# Changing an antibody against a YCII-related protein

The target is a YCII-related domain-containing protein from Mycobacteriales.

Target sequence: MALFAVEYTYSDATASARDEHRPKHRAWLGDLVEQGTVRATGPWTDGSGALILVDVADEAAARELMAQDPFAQRDLVDAVRITGWNPVMGVFNS

Starting antibody Fv, numbered sequentially along each chain (H: heavy, L: light, target residues unprefixed): VH: QVQLVQSGAEVKKPGSSVKVSCKASGYTYDWYRMHWVRQAPGQGLEWMGIIRTFTKSPYYNQRFKGRVTITADESTSTAYMELSSLRSEDTAVYYCARNDSPTDAFAYWGQGTLVTVSS VL: DIVMTQTPLSLSVTPGQPASISCRSSQSVVTSGGIILLHWYLQKPGQSPQLLIYKVSNRASGVPDRFSGSGSGTDFTLKISRVEAEDVGVYYCMQNLQEPRTFGQGTKLEIK

In silico complex, binder last:
Amino acid sequence: MALFAVEYTYSDATASARDEHRPKHRAWLGDLVEQGTVRATGPWTDGSGALILVDVADEAAARELMAQDPFAQRDLVDAVRITGWNPVMGVFNS
Amino acid sequence: QVQLVQSGAEVKKPGSSVKVSCKASGYTYDWYRMHWVRQAPGQGLEWMGIIRTFTKSPYYNQRFKGRVTITADESTSTAYMELSSLRSEDTAVYYCARNDSPTDAFAYWGQGTLVTVSS
Amino acid sequence: DIVMTQTPLSLSVTPGQPASISCRSSQSVVTSGGIILLHWYLQKPGQSPQLLIYKVSNRASGVPDRFSGSGSGTDFTLKISRVEAEDVGVYYCMQNLQEPRTFGQGTKLEIK
Repeated sequence: MALFAVEYTYSDATASARDEHRPKHRAWLGDLVEQGTVRATGPWTDGSGALILVDVADEAAARELMAQDPFAQRDLVDAVRITGWNPVMGVFNS
Repeated sequence: QVQLVQSGAEVKKPGSSVKVSCKASGYTYDWYRMHWVRQAPGQGLEWMGIIRTFTKSPYYNQRFKGRVTITADESTSTAYMELSSLRSEDTAVYYCARNDSPTDAFAYWGQGTLVTVSS
Repeated sequence: DIVMTQTPLSLSVTPGQPASISCRSSQSVVTSGGIILLHWYLQKPGQSPQLLIYKVSNRASGVPDRFSGSGSGTDFTLKISRVEAEDVGVYYCMQNLQEPRTFGQGTKLEIK
């Protein structure tokens, strides 16, 4: 298993729709946090996107996982960047 | 910088099919939307459809229903548009286009692919 | 479908003079959150279209300040304060609110 930094980019054009569907999005993320698959998640402080740290086998697994996001299913995420991440120090280095 | 590079010009007979490719490079994203727009000679722009590359969920302009298929291969960053049962009025330049988050508009366009349908 | 109607369809302008292009939508192009998804493109001869103005009034990167957009409701306007030779081409408005996405018919700008 490896860590991947998943970066969402949001458009302000989808803000109202994201508000409407956020409960389902958060429920989906909450289940993954409980399973240990999502290690941390939260929006950028300016609201322009989000960071989601996932613990999965590889980049393809990260893509398949994030395609299940209720936000993704409703076309509410404008772009996704997935980068392998090696947590050398801090709370994620175990 | 983002570039959209399309496959080369094609000459087709009526009743056949064409598949145009659009390869994205210079991108910082693994997931995006890709649109297809065509332009007949001397005519305006006509939106054909979209593929959402992450969910592979297409939507087609009703005008083309049954004849257009839009797909994506994320491993090669390439989108495809296939138009079947070609007619002479399908002679056009076919563009791929991609929107970005700041504008919500087509900020990036391919160079265009001329498809000529003649008997 | 949202129909976008441009006027005029053709425009011939003396260099240095202003130009104005109108675009009407058959229905609202505004998101529930108040964002207006009305955009303008310029297609220069022999080139792909390029984004000129987005969300009514915002100039795309590299677009000169002689280009401006305005409008509200269903009525939108693109203005060029002083037309130059490189402004020749076809101007399209477009809505990006709902599928299918739709363009206006285009306005061909020529130099007298």

Every structure here, and every gain, loss or tie, is a computational estimate rather than a measurement.

## Design 1: H:Lys56Arg

Arginine in place of H:Lys56 is a probable improvement on the starting antibody. Lysine has no steady target contact, whereas arginine forms a salt bridge with Glu64 and lies against Arg63 despite their shared charge. Its longer reach plausibly helps. This becomes the reference, on which new changes are made and judged.

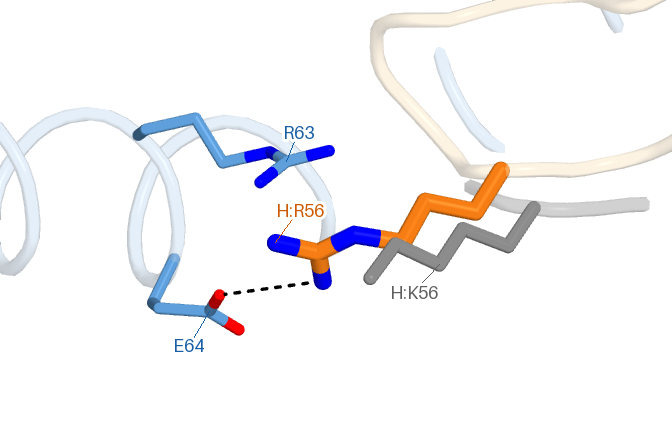
Arginine (new, orange) in place of H:Lys56 (old, gray), with target residues Arg63 and Glu64 in blue. Here and below, any dashes link polar atoms that lie close in one sampled model; the discussion ignores those that don't recur across predictions.

## Design 2: H:Phe54Met, H:Arg56Pro, H:Asp104Leu, L:Ile35Pro

The bottom line on methionine in place of H:Phe54, leucine in place of H:Asp104, and prolines in place of H:Arg56 and L:Ile35 is far poorer predicted binding. No reliable pose emerges. Losing the Glu64 salt bridge or the ring against Met66 and Ala67 could contribute, and the reference stays.

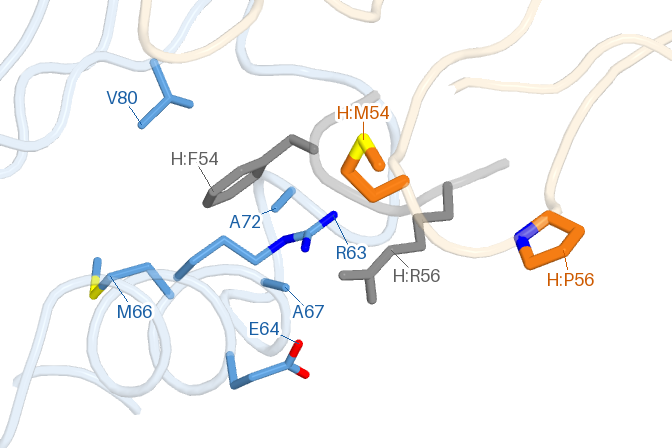
H:Met54 and H:Pro56 overlaid on the reference pose, with Arg63, Glu64 and Met66.

## Design 3: H:Ser101Pro

With proline in place of H:Ser101, the antibody is expected to bind less tightly. Proline rests against Thr9 and Asp78 but gives up serine's hydrogen bond to Asp78. H:Tyr29 also loses its Thr9 hydrogen bond and its packing against Val80 and Arg81. Either effect could matter, and the change is dropped.

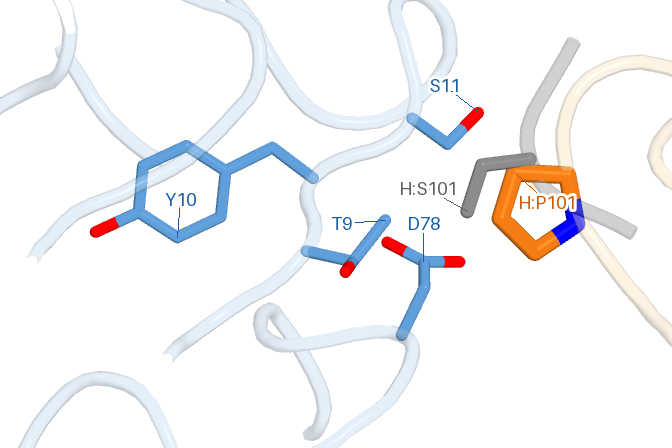
Proline in place of H:Ser101, with Thr9 and Asp78.

## Design 4: H:Tyr27Ala, H:Arg33Gln, H:Phe54Val, L:Ile35Leu

Alanine in place of H:Tyr27, glutamine in place of H:Arg33, valine in place of H:Phe54 and leucine in place of L:Ile35 are a probable large impairment. The pose is uncertain, but glutamine cannot keep arginine's salt bridges to Asp75 and Asp78, and valine offers less surface than phenylalanine. None carries forward.

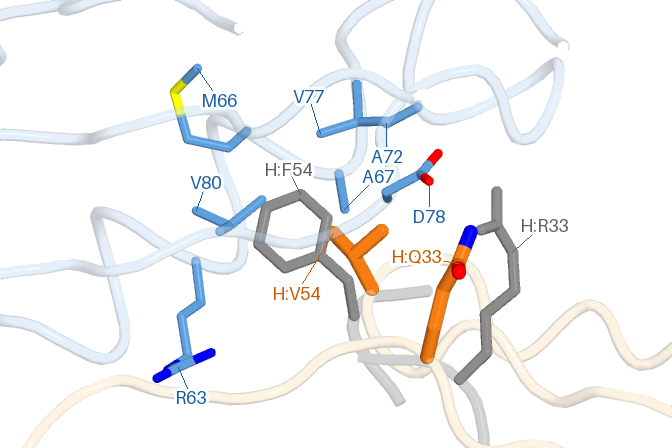
H:Val54 and H:Gln33, with Met66, Ala67 and Asp78.

## Design 5: H:Trp31Tyr, H:Arg33Lys, H:Asp100Glu, L:Gly33Asn

For tyrosine in place of H:Trp31, lysine in place of H:Arg33, glutamate in place of H:Asp100 and asparagine in place of L:Gly33, the bottom line is improved predicted binding.

Tyrosine keeps tryptophan's contacts with Arg63 and Val80, adding Ile82 and a hydrogen bond to Glu59. Lysine retains the salt bridge to Asp75 but not Asp78, which the glutamate only grazes. Asparagine hydrogen-bonds to the Asp12 backbone and sits against Ser16, which glycine hardly reaches. The credit cannot be divided, and all four enter the reference.

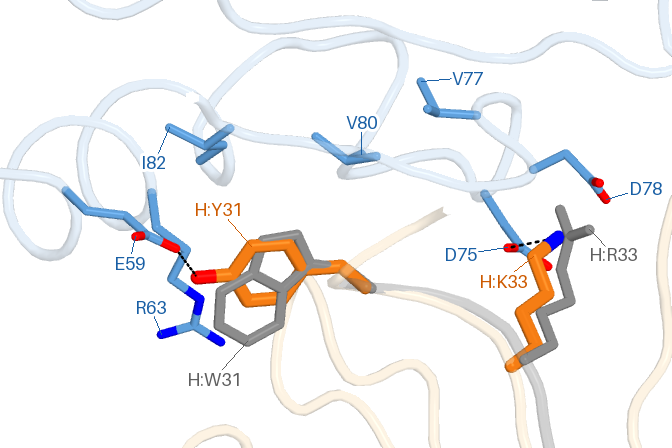
H:Tyr31 and H:Lys33, with Glu59, Asp75, Asp78 and Ile82.

## Design 6: H:Tyr31Phe, H:Asn99Gln, H:Ser101Pro, L:Ser32Asp

With phenylalanine in place of H:Tyr31, glutamine in place of H:Asn99, proline in place of H:Ser101 and aspartate in place of L:Ser32, the antibody is predicted to bind more tightly.

Phenylalanine preserves tyrosine's packing without the Glu59 hydrogen bond. Proline again trades hydrogen bonding for packing, while the glutamine and aspartate only brush the target. Elsewhere, H:Lys33 gains a salt bridge to Asp78, which may compensate. Proline alone scores worse in design 3, so either its context matters or the other changes outweigh it. This is the new reference.

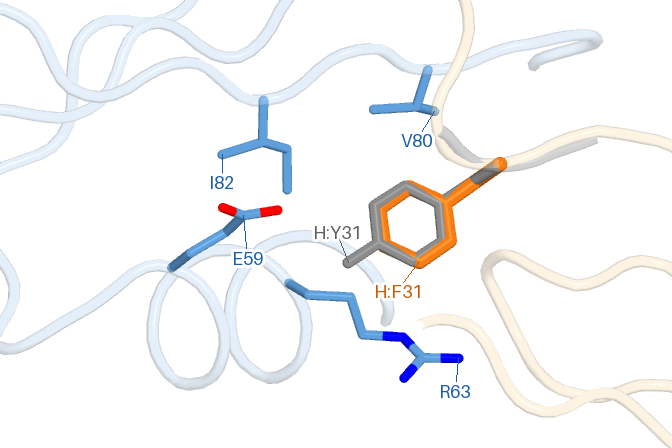
Phenylalanine in place of H:Tyr31, with Glu59, Arg63, Val80 and Ile82.

## Design 7: H:Tyr29Ile

Isoleucine in place of H:Tyr29 is a probable impairment. Tyrosine lies against the strand residues Thr9 and Ala79, while isoleucine meets Glu59 instead, likely a poorer partner for a nonpolar side chain. Tyrosine stays.

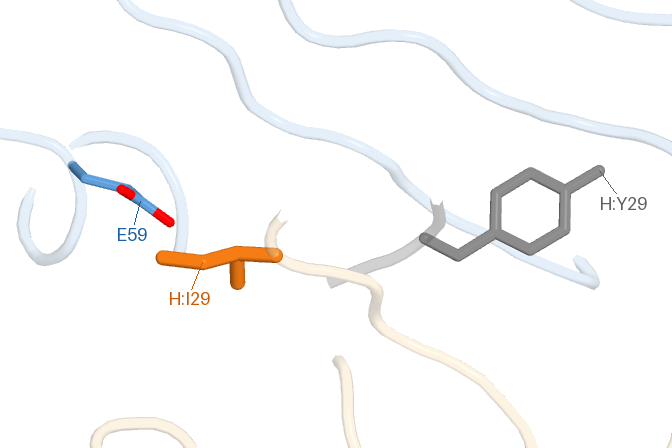
Isoleucine in place of H:Tyr29, with Glu59 and the reference overlaid on the new pose.

## Design 8: L:Ile35Val

The bottom line on valine in place of L:Ile35 is essentially unchanged predicted binding. Both rest against Asp12 and Ala13, suggesting that isoleucine's extra carbon adds little. The reference keeps isoleucine.

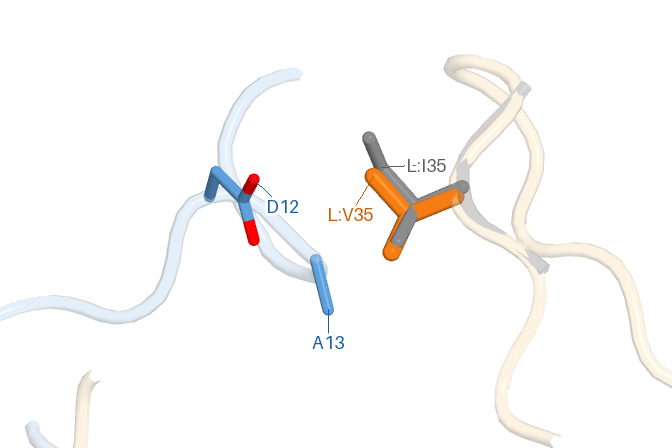
Valine in place of L:Ile35, with Asp12 and Ala13.

## Design 9: H:Lys33Asp, H:Pro101Leu, L:Asp32Ile, L:Ile35Val

With aspartate in place of H:Lys33, leucine in place of H:Pro101, isoleucine in place of L:Asp32 and valine in place of L:Ile35, the antibody is expected to bind far less tightly. It cannot be placed with confidence. The charge reversal is a natural suspect, since it would put an acid beside Asp75 and Asp78, though only valine has been tested alone. The reference stands.

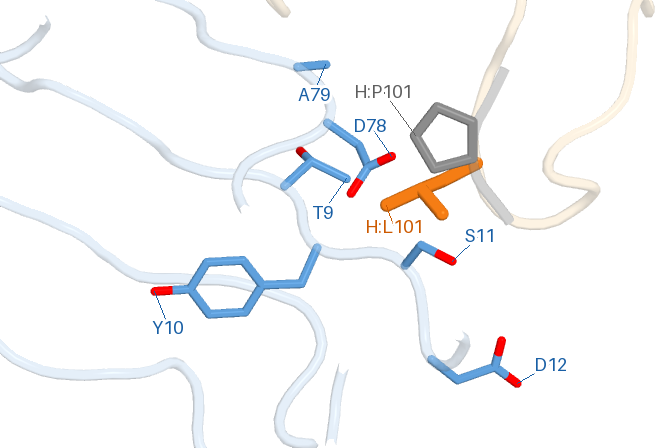
H:Leu101 overlaid on the reference pose, with Thr9, Ser11 and Asp78.

## Design 10: H:Phe54Leu, H:Asp104Asn, L:Ile35Val, L:Arg101Tyr

Leucine in place of H:Phe54, asparagine in place of H:Asp104, valine in place of L:Ile35 and tyrosine in place of L:Arg101 probably impair binding.

Phenylalanine nestles among Tyr8, Arg63, Met66, Ala67, Ala72 and Val80, whereas leucine packs against only Met66. That shrinkage is a plausible cause, although H:Lys33 also loses its Asp78 salt bridge. Asparagine adds a hydrogen bond to Asp78, valine keeps isoleucine's contacts, and neither residue at L:101 steadily touches the target. The set is discarded.

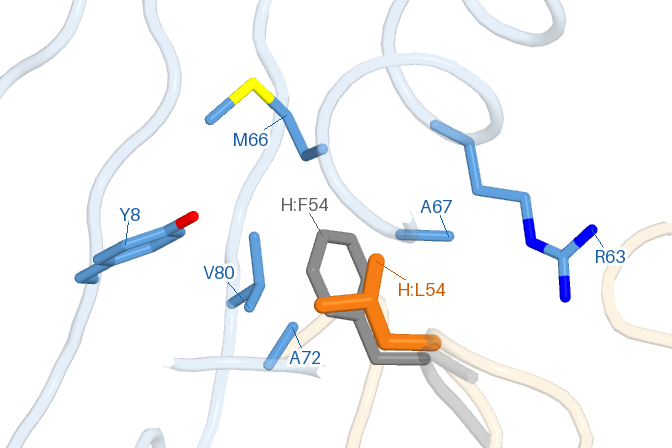
Leucine in place of H:Phe54, with Tyr8, Met66, Ala72 and Val80.

## Design 11: H:Asp104Asn

For asparagine in place of H:Asp104 alone, the bottom line is about the same predicted binding. The amide keeps the Ser11 hydrogen bond, adds one to Asp78 and removes a negative charge near Asp12 and Asp78. These favorable-looking contacts do not explain the tie, and aspartate remains.

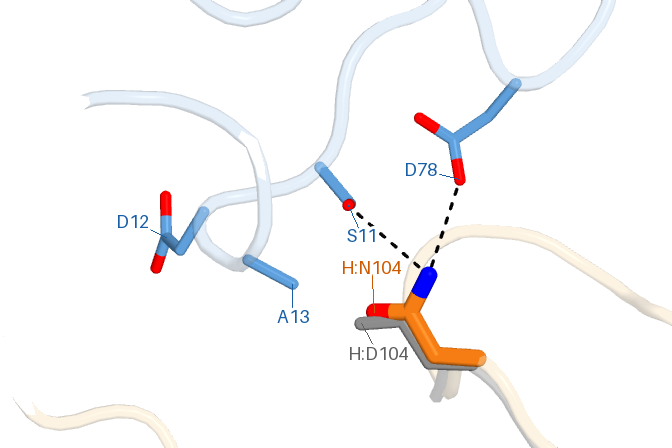
Asparagine in place of H:Asp104, with Ser11, Asp12 and Asp78.

## Design 12: H:Tyr29Arg, H:Phe31Val, H:Phe54Tyr, L:Ile35Leu

With arginine in place of H:Tyr29, valine in place of H:Phe31, tyrosine in place of H:Phe54 and leucine in place of L:Ile35, the antibody is predicted to bind much less tightly. Altering three aromatic residues together may disrupt packing around Ala79 and Val80, but there is no dependable pose to confirm it. The reference holds.

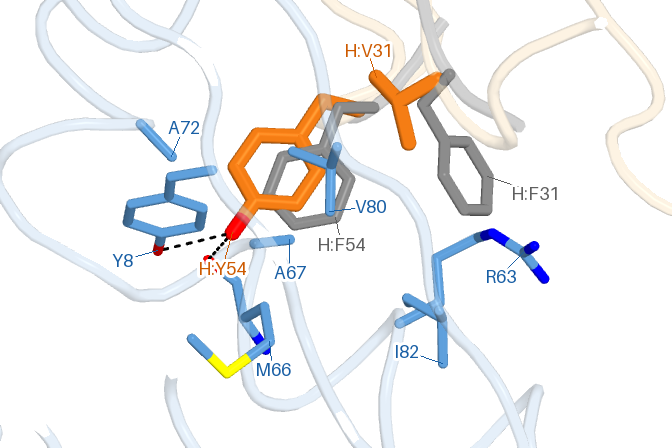
H:Tyr54 and H:Val31, with Tyr8, Arg63, Val80 and Ile82.

## Design 13: H:Arg52Lys, H:Pro101Ala, H:Asp104Asn, L:Leu37Tyr

Lysine in place of H:Arg52, alanine in place of H:Pro101, asparagine in place of H:Asp104 and tyrosine in place of L:Leu37 are a probable severe impairment. The new contacts are unresolved. Lysine might reach Asp75 less well, alanine might lose packing against Thr9, or tyrosine might crowd Ala13. None is kept.

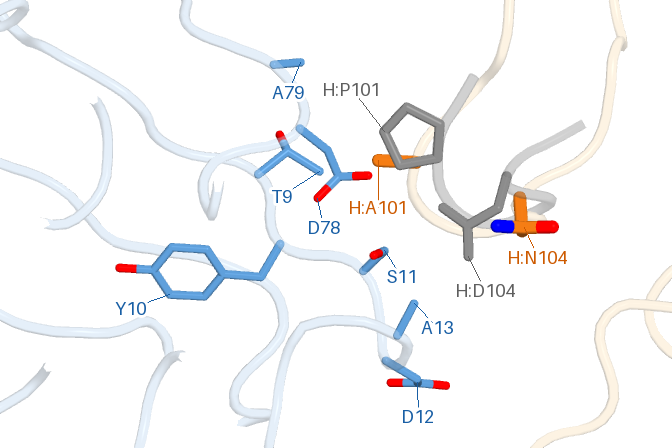
H:Ala101 and H:Asn104, with Thr9, Ser11 and Asp78.

## Design 14: H:Gln99Leu

The bottom line on leucine in place of H:Gln99 is poorer predicted binding. Glutamine's faint contact with Asp78 disappears, and H:Pro101 shifts its packing from Thr9 to Ser11. These small differences do not clearly explain the loss. Glutamine stays.

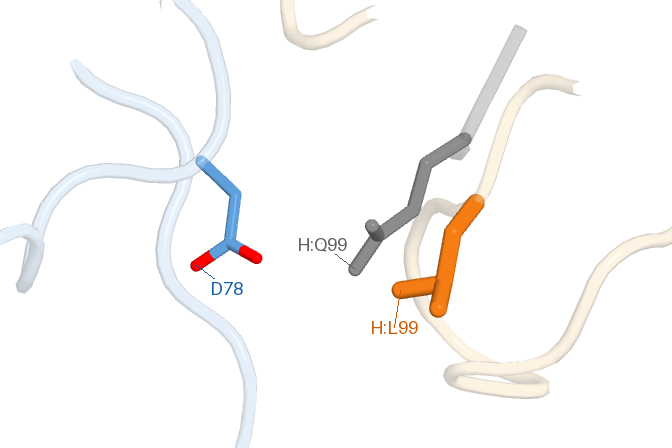
Leucine in place of H:Gln99, with Asp78.

## Design 15: H:Pro58Thr, H:Asp104Asn, L:Ile35Val, L:Ala60Leu

With threonine in place of H:Pro58, asparagine in place of H:Asp104, valine in place of L:Ile35 and leucine in place of L:Ala60, the antibody is expected to bind about as tightly as the reference. Positions H:58 and L:60 make no lasting target contact before or after, and the other two changes behave as they do alone. The reference is unchanged.

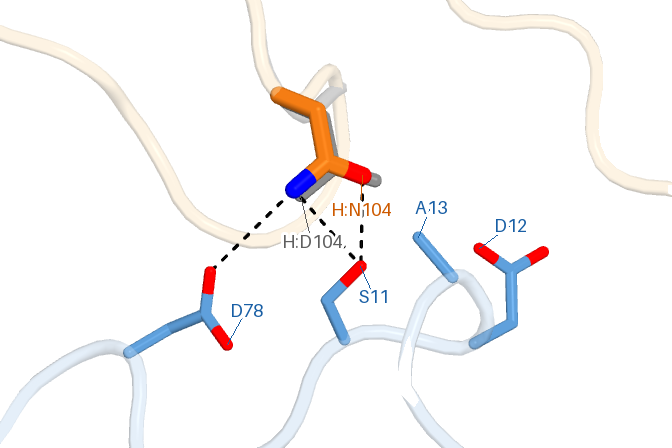
H:Asn104, with Ser11, Asp12, Ala13 and Asp78.

## What the predictions favor

Design 6 is the best overall, predicted to bind far better than the start. It carries H:Phe31, H:Lys33, H:Arg56, H:Gln99, H:Glu100, H:Pro101, L:Asp32 and L:Asn33.

Final sequence: VH: QVQLVQSGAEVKKPGSSVKVSCKASGYTYDFYKMHWVRQAPGQGLEWMGIIRTFTRSPYYNQRFKGRVTITADESTSTAYMELSSLRSEDTAVYYCARQEPPTDAFAYWGQGTLVTVSS VL: DIVMTQTPLSLSVTPGQPASISCRSSQSVVTDNGIILLHWYLQKPGQSPQLLIYKVSNRASGVPDRFSGSGSGTDFTLKISRVEAEDVGVYYCMQNLQEPRTFGQGTKLEIK

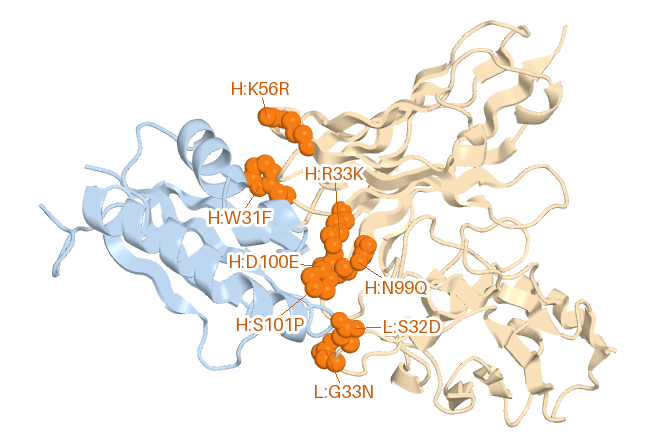
The final complex, with the target pale blue, the antibody pale orange and side chains that differ from the start as orange spheres.

The first two heavy-chain binding loops carry much of the modelled interface. The predictions favor aromatic rings at H:29 against Thr9 and Ala79, at H:31 against Val80 and Ile82, and at H:54, where phenylalanine spans the patch around Met66. Backbone hydrogen bonds tie H:30 and H:31 to Val80. Positive side chains suit H:33 and H:52, facing the acidic Asp75 and Asp78 region, and arginine suits H:56, facing Glu64.

There is latitude for isoleucine or valine at L:35, and aspartate or asparagine at H:104. The predictions argue against isoleucine at H:29 and leucine at H:99. Less directly, since these changes come only in groups, they also argue against replacing H:Phe54 or removing the positive charge at H:33.